# Editing a nanobody against a Sphaerochaeta DUF3788 protein

The surface this nanobody covered on its target, a DUF3788 domain-containing protein from Sphaerochaeta, was mostly helical, with a short stretch of loop. It mixed hydrophobic side chains with polar and charged ones. All structures and outcomes described here came from a structural model, and are plausible predictions that no experiment has verified.

Target sequence: MWHLMFSEDQAPSLNQMSEFVGSERKRWDHLNEYLQGTYHVTPSIEYSSCSAQPGWNVKYRKGGKSLCTLYPLKDSFIALVVVGPKNDEQVAFEMEAGLFSSSVSNTFAKAKPMSMGRWLMIEAVDDDVLEDIKHLISIRLAS

Starting nanobody: EVQLVESGGGVVQPGGSLRLSCVASRIDVSLNTMAWYRQTPGNQRDWLATIIINGKSAYADSVKGRFTVSRDNAKNTVYLQMNSLRPEDTALYYCRDNDQNYWGQGTLVTVSS

Backbone model:
């Protein structure tokens, strides 16, 4: 649906993405502002034709490292965060210790650990999940 | 490089209280996962408590209800409040930045009459 609104030659603005995100606009705007203010990074609006989430997305990088990718959905969004192999044990420990919401812990458990890490596709459904996304990004950046 | 300096250790009677401090430099404690561990002679370091960036905390069963981890972001400091201390809490206590795997030098706590 999103990929049908903006073709590859018609890049949206962050505001247009925020409008599509709809009821989750407040969390979308907050996460974008948080990343820019906290880590002094700028969003890169990029198109994907071959991903499970086609269309325009927002990518944040720092020091050559991908911090996250944000995919707008109708009345929602997905954050892709990678848990690197060096942090997998720490994140698993924190999940077992109850430091993450159950939905994010379940996403982690279902994600296959690969040589480059676990790719977590997290739908931002409430404030607790949003805080988990921020925590995973902080771990990603520090590692 | 990151430096973590623990303080507040000492000698206390059973049932007593102590508050440990961990002052960090070259990291922001509000943006890192911070933890407390302890070590007795001849043993591995045991995890006690973790505080993550949103302020959520978790505790080992052995200290749950007696110890509280907290932080003061303005002072870049992490605390461990230890109540109802027991002789088995005697150990060297370490602060750790879990994200960057840095350890402090430790502060000694002795619980004895």
């Amino acid at each position: 649906m999103w990929h049908l609104m903006f073709s590859e030659d018609q890049a949206p603005s962050l505001n247009q993405m925020s409008e599509f995100v709809g009821s989750e606009r407040k969390r979308w705007d907050h996460l974008n502002e948080y990343l820019q203010g906290t880590y002094h990074v700028t969003p890169s609006i990029e198109y994907s034709s071959c991903s499970a989430q086609p269309g325009w997305n927002v990518k944040y990088r720092k020091g050559g490292k991908s911090l996250c990718t944000l995919y707008p959905l109708k009345d929602s969004f997905i954050a892709l965060v990678v848990v690197g192999p060096k942090n997998d044990e720490q994140v698993a420990f924190e999940m077992e210790a109850g430091l993450f919401s159950s939905s994010v812990s379940n996403t982690f458990a279902k994600a296959k650990p690969m040589s480059m890490g676990r790719w977590l596709m997290i739908e931002a459904v409430d404030d607790d999940v949003l805080e988990d996304i921020k925590h995973l990004i902080s771990i990603r950046l520090a590692s | 490089e990151v430096q973590l300096v623990e303080s507040g250790g000492g000698v206390v009677q059973p049932g007593g209280s102590l508050r440990l401090s961990c002052v960090a430099s070259r990291i922001d404690v509000s943006l890192n996962t911070m933890a407390w561990y302890r070590q007795t002679p001849g043993n591995q370091r045991d995890w006690l408590a973790t505080i993550i960036i949103n302020g959520k905390s978790a505790y080992a069963d052995s200290v749950k209800g007696r110890f509280t981890v907290s932080r003061d972001n303005a002072k870049n400091t992490v605390y461990l409040q230890m109540n109802s201390l027991r002789p088995e809490d005697t150990a060297l206590y370490y602060c750790r930045d879990n994200d960057q795997n840095y350890w402090g030098q430790g502060t000694l706590v002795t619980v004895s009459s």

Residues are numbered sequentially along each chain, without an antibody numbering scheme. Each candidate was a single edit to the incumbent, the best design up to that point.

## CDR1 beside the target's T38

Judged against the starting design, L31I conferred diminished predicted binding. Both leucine and isoleucine rested against the target's T38, so the contacts did not explain the drop. The starting design remained the incumbent.

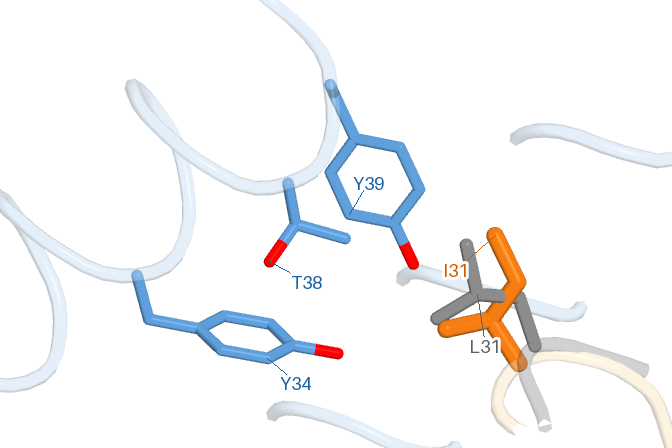
L31I is shown near the target's Y34, T38 and Y39, with the old side chain gray, the new one orange and target residues blue, as in every close-up. In every panel, a dashed line is a polar contact in that particular model; some don't hold up in repeat predictions, and the text doesn't count them.

## CDR3 between the target's Q90 and A142

The binder was next modified through N98M, and its modelled affinity rose. Asparagine had only grazed the target's Q90, whereas methionine lay against both Q90 and F93. The binder's Q100 also came into contact with the target's A142. A longer, flexible, nonpolar side chain probably covered surface that asparagine could not reach. N98M was carried forward.

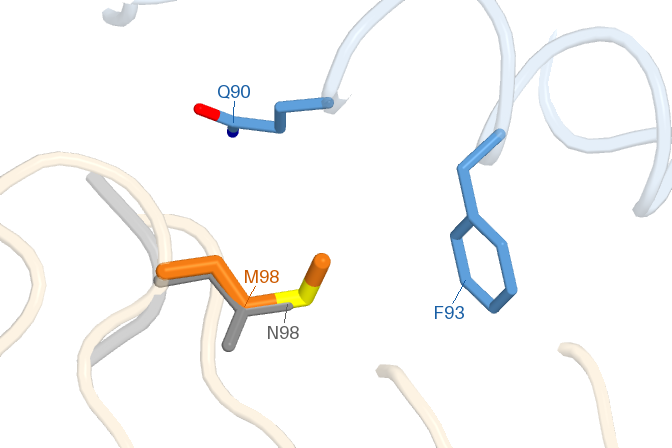
N98M is shown with the target's Q90 and F93.

What the D99L variant did to predicted binding, relative to the new incumbent, was reduce it. The binder's aspartate had hydrogen-bonded to the target's Q90 and leaned on I139 and A142, while sitting close to the like charge of E94. Leucine removed that charge and touched S138, I139 and A142, but gave up the hydrogen bond. The binder's M98 also lost the target's F93, and Q100 lost A142. Extra hydrophobic surface apparently could not replace the polar link, and the edit was dropped.

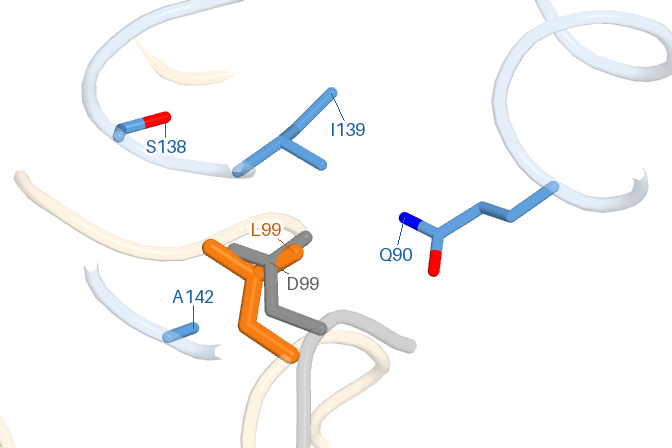
D99L is shown with the target's Q90, S138, I139 and A142.

## CDR2 and CDR1 along the target's C-terminal helix

Incorporating I53V was not expected to alter affinity. In CDR2, isoleucine had nestled against the target's K134, H135 and S138, while the shorter valine only brushed Y34, H135 and S138. The looser fit cost nothing evident, suggesting that this position contributed modestly. The incumbent stayed.

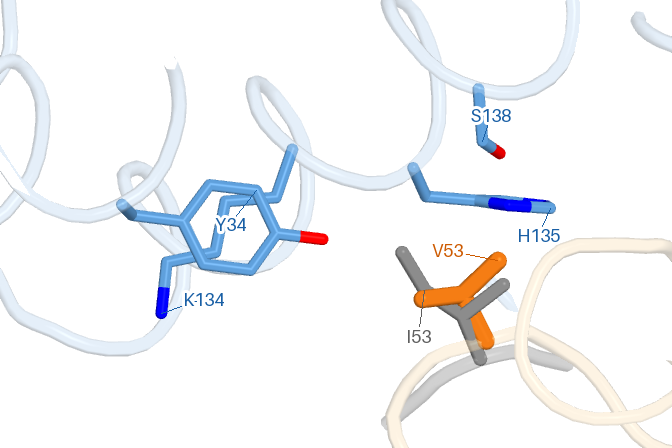
I53V is shown with the target's Y34, K134, H135 and S138.

Compared with the incumbent, I53L conferred essentially no change in computed binding. Leucine kept the contacts with the target's K134 and H135 and let go of S138. The site seemed indifferent to the exact shape of an aliphatic side chain, and isoleucine was retained.

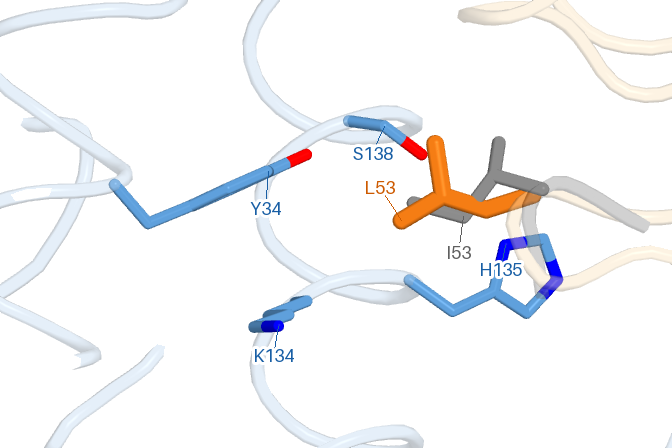
I53L is shown with the target's Y34, K134, H135 and S138.

Through L31I the binder was modified again, now with M98 in place, and its predicted affinity fell. This time leucine's firm contact with the target's T38 gave way to glancing ones with T38, Y39 and S138. The binder's I53 also slipped off the target's K134 and S138. Isoleucine branches closer to the backbone than leucine does, which may have suited this CDR1 site poorly in both backgrounds. Leucine stayed.

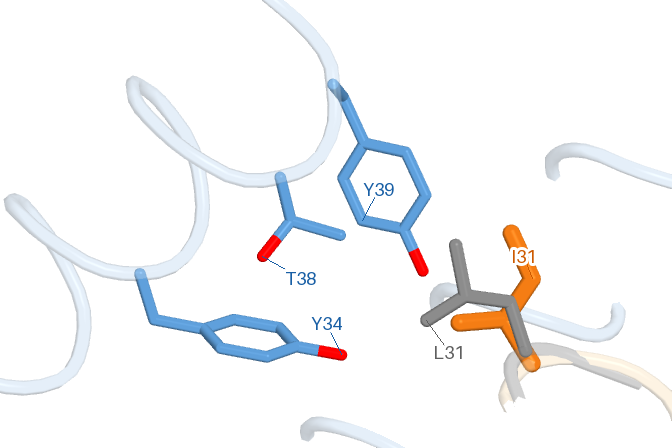
L31I is shown in the N98M background with the target's Y34, T38 and Y39.

The effect of N32W on modelled binding was to reduce it sharply. This CDR1 asparagine had only skimmed the target's A142, and tryptophan pressed against both L141 and A142. However, the binder's D99 and Q100 lost their contacts with A142, and I53 lost the target's S138. The bulky ring probably crowded the other loops away from the helix, so a local gain became a wider loss. The edit was discarded.

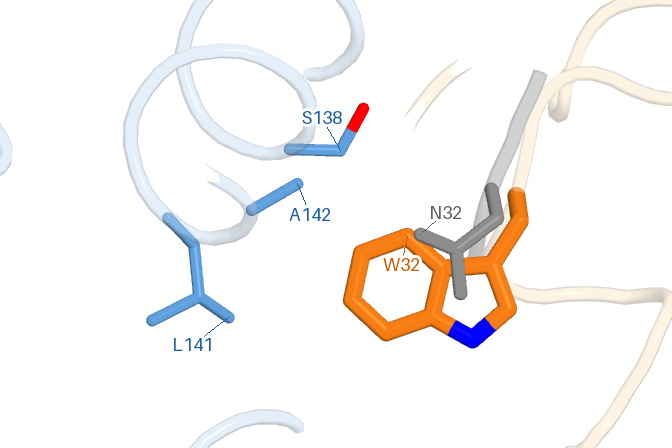
N32W is shown with the target's S138, L141 and A142.

## CDR3 beside the target's N87, Q90 and F93

Incorporating D99N was predicted to boost affinity. Asparagine kept aspartate's hydrogen bond to the target's Q90 and its contacts with I139 and A142, without placing a negative charge near E94. The residue's backbone also formed a hydrogen bond to the target's N87, although the binder's M98 lost touch with F93.

Leucine at this position had also removed the charge, yet had fared worse. The likely lesson was that the site favored a neutral side chain that could still hydrogen-bond. N98M/D99N became the incumbent.

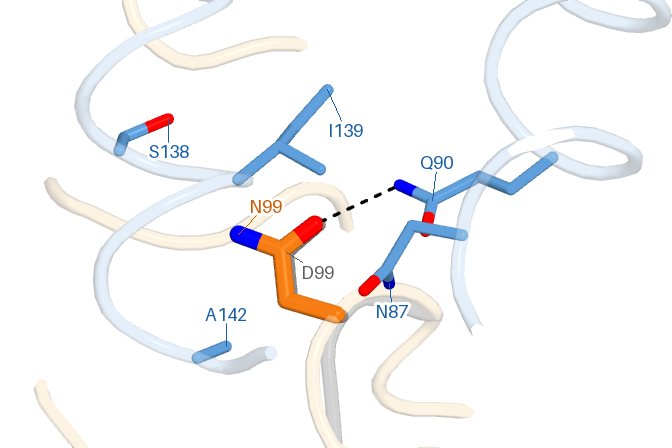
D99N is shown with the target's N87, Q90, S138, I139 and A142.

Set against that incumbent, M98F conferred weaker predicted binding. Methionine now touched only the target's Q90, while phenylalanine reached both Q90 and F93, and the binder's N54 met the target's E131. But the hydrogen bond from the binder's K56 to the backbone of the target's G98 disappeared, as did the one from the binder's N99 backbone to N87. A rigid ring may have shifted the binder where a flexible chain could adapt. Methionine was kept.

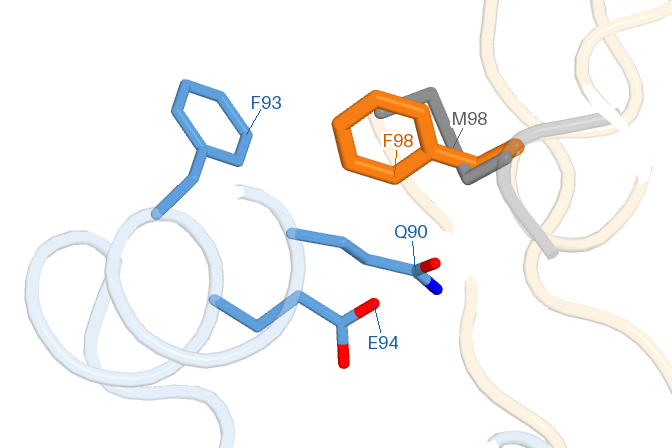
M98F is shown with the target's Q90, F93 and E94.

## CDR2 and CDR1 around the target's E94 and L99

With A58G, the binder's computed affinity fell. The methyl group of this CDR2 alanine had fitted against the target's A97 and L99, and glycine left only a faint contact with L99. Losing that small hydrophobic contact was the probable cause, perhaps along with glycine's greater backbone freedom. The edit was not kept.

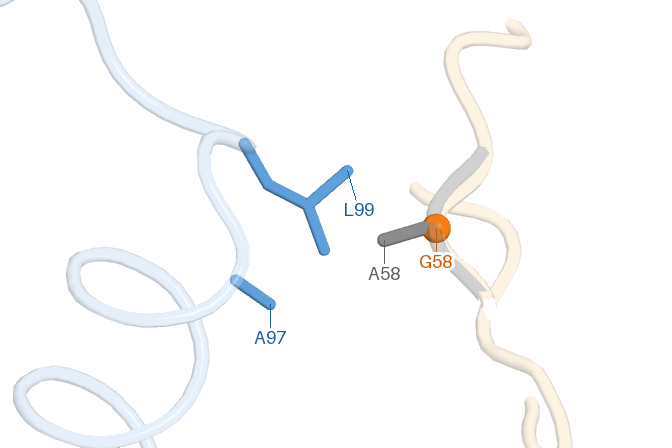
A58G is shown with the target's A97 and L99.

What A58W did to expected binding was reduce it greatly. Tryptophan kept the contacts with the target's A97 and L99 and added F93. Yet the binder's T50 came off the target's L99, and K56 lost its hydrogen bond to the backbone of the target's G98. Taken with the glycine result, this suggested a space that needed filling but had little room to spare. Alanine remained.

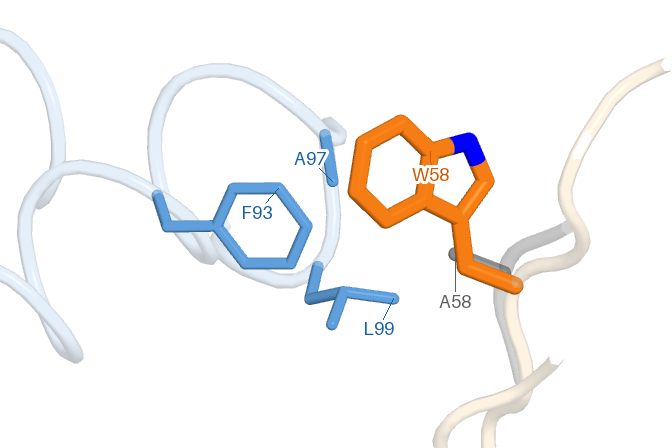
A58W is shown with the target's F93, A97 and L99.

Introducing S57V next door was predicted to leave affinity about the same. Serine and valine each made only marginal contact with the target's L99, so the added hydrophobic surface presumably had little to cover. The incumbent was unchanged.

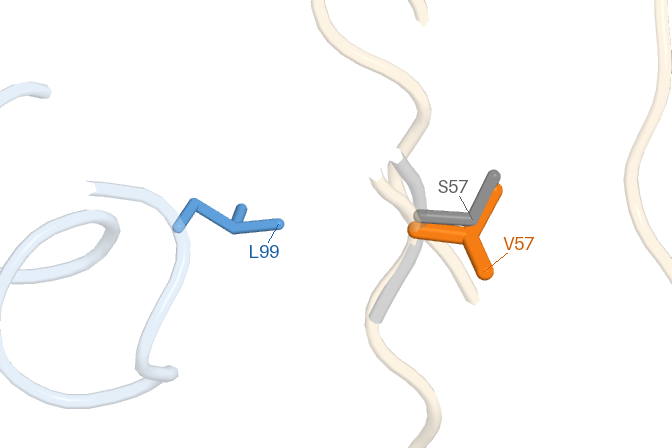
S57V is shown with the target's L99.

Judged against the incumbent, T33V conferred much poorer predicted binding. The CDR1 threonine had hydrogen-bonded to the target's E94. Valine, nearly the same shape but with a methyl in place of the hydroxyl, merely sat against that glutamate.

Elsewhere, the binder's N99 gained a hydrogen bond to the backbone of the target's S138 but lost its own backbone bond to N87. The binder's K56 no longer bonded to the target's G98, and the binder's M98 left Q90. The hydroxyl therefore seemed both to satisfy a charged group and to help hold the binder in position. Threonine stayed.

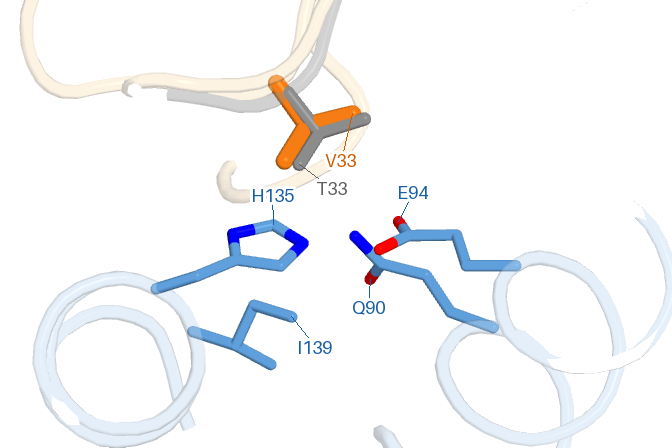
T33V is shown with the target's Q90, E94, H135 and I139.

The binder was then modified through S57T, and its modelled affinity held steady. Threonine kept a hydroxyl and added a methyl, but like serine it only grazed the target's L99. The edit was not adopted.

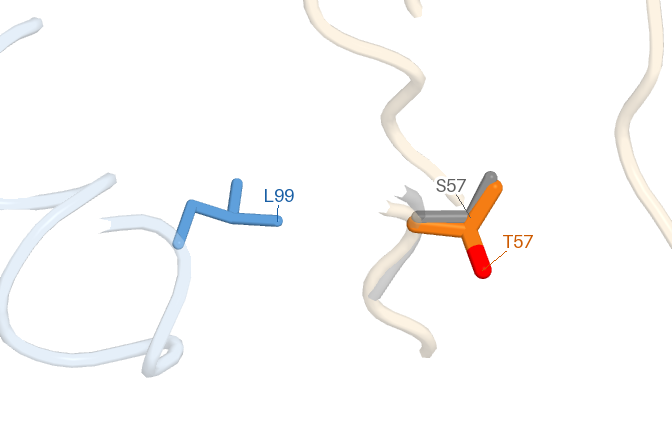
S57T is shown with the target's L99.

What S57G did to predicted binding was essentially nothing. Even without a side chain, the slight contact with the target's L99 persisted. Serine, valine, threonine and glycine thus behaved alike, as would be expected at the rim of an interface. Serine remained.

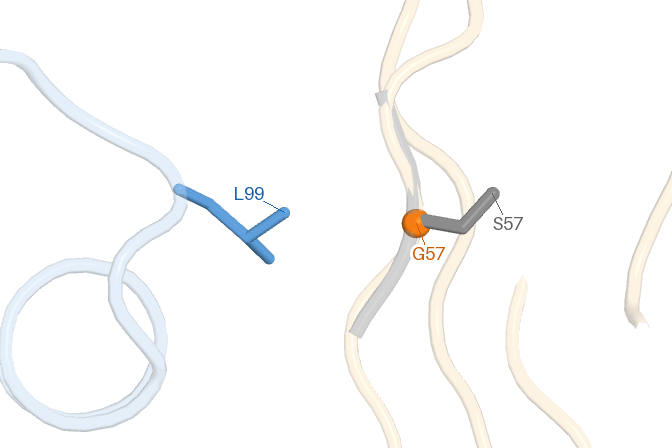
S57G is shown with the target's L99.

Incorporating T50M was expected to make no real difference to affinity. The CDR2 threonine had contacted the target's L99, and methionine extended to F93 and E94 as well. The binder's T33 also settled against E94. The contacts did not reveal why this broader coverage brought no gain, and the edit was left out.

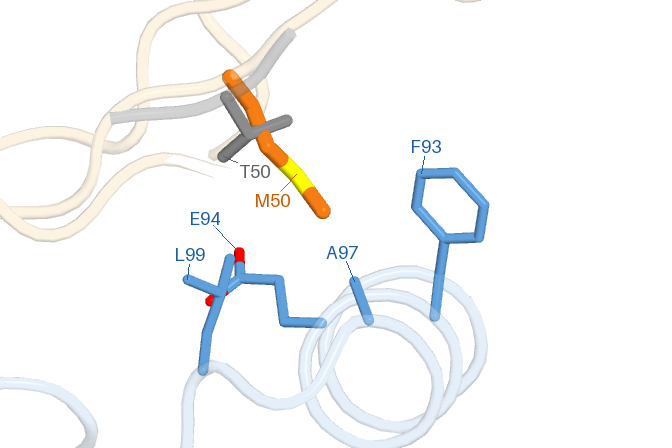
T50M is shown with the target's F93, E94, A97 and L99.

## The whole interface

The best design overall was N98M/D99N. It was predicted to bind far better than the starting nanobody, and its interface was modelled with confidence.

Final nanobody: EVQLVESGGGVVQPGGSLRLSCVASRIDVSLNTMAWYRQTPGNQRDWLATIIINGKSAYADSVKGRFTVSRDNAKNTVYLQMNSLRPEDTALYYCRDMNQNYWGQGTLVTVSS

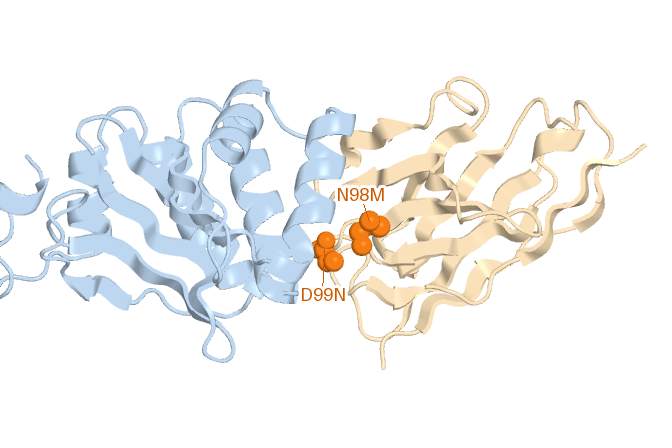
The final complex is shown with the target pale blue, the binder pale orange and the side chains changed by N98M/D99N as orange spheres.

The predictions favored a binder that met the target's polar residues with suitable partners. At binder position 33 that meant a hydroxyl for the target's E94. At binder position 99 it meant a neutral amide that bonded to Q90 and lay against I139 and A142, with the backbone reaching N87. Beside it, position 98 did best with a flexible methionine against Q90.

The hydrophobic contacts favored a close fit: leucine at binder position 31 for the target's T38, and alanine at 58 for the target's A97 and L99. Positions 50, 53 and 57 tolerated the substitutions tried. The binder's W47 against F93, I52 against L99 and H135, K56 at the target's G98 and L99, and Q100 against A142 also lined the interface, but were never edited.

The predictions weighed against aromatic bulk at binder positions 32, 58 and 98, isoleucine at 31, glycine at 58, and a negative charge at 99 near the target's E94. They also disfavored trading the hydrogen bonds at binder positions 33 and 99 for purely hydrophobic contact.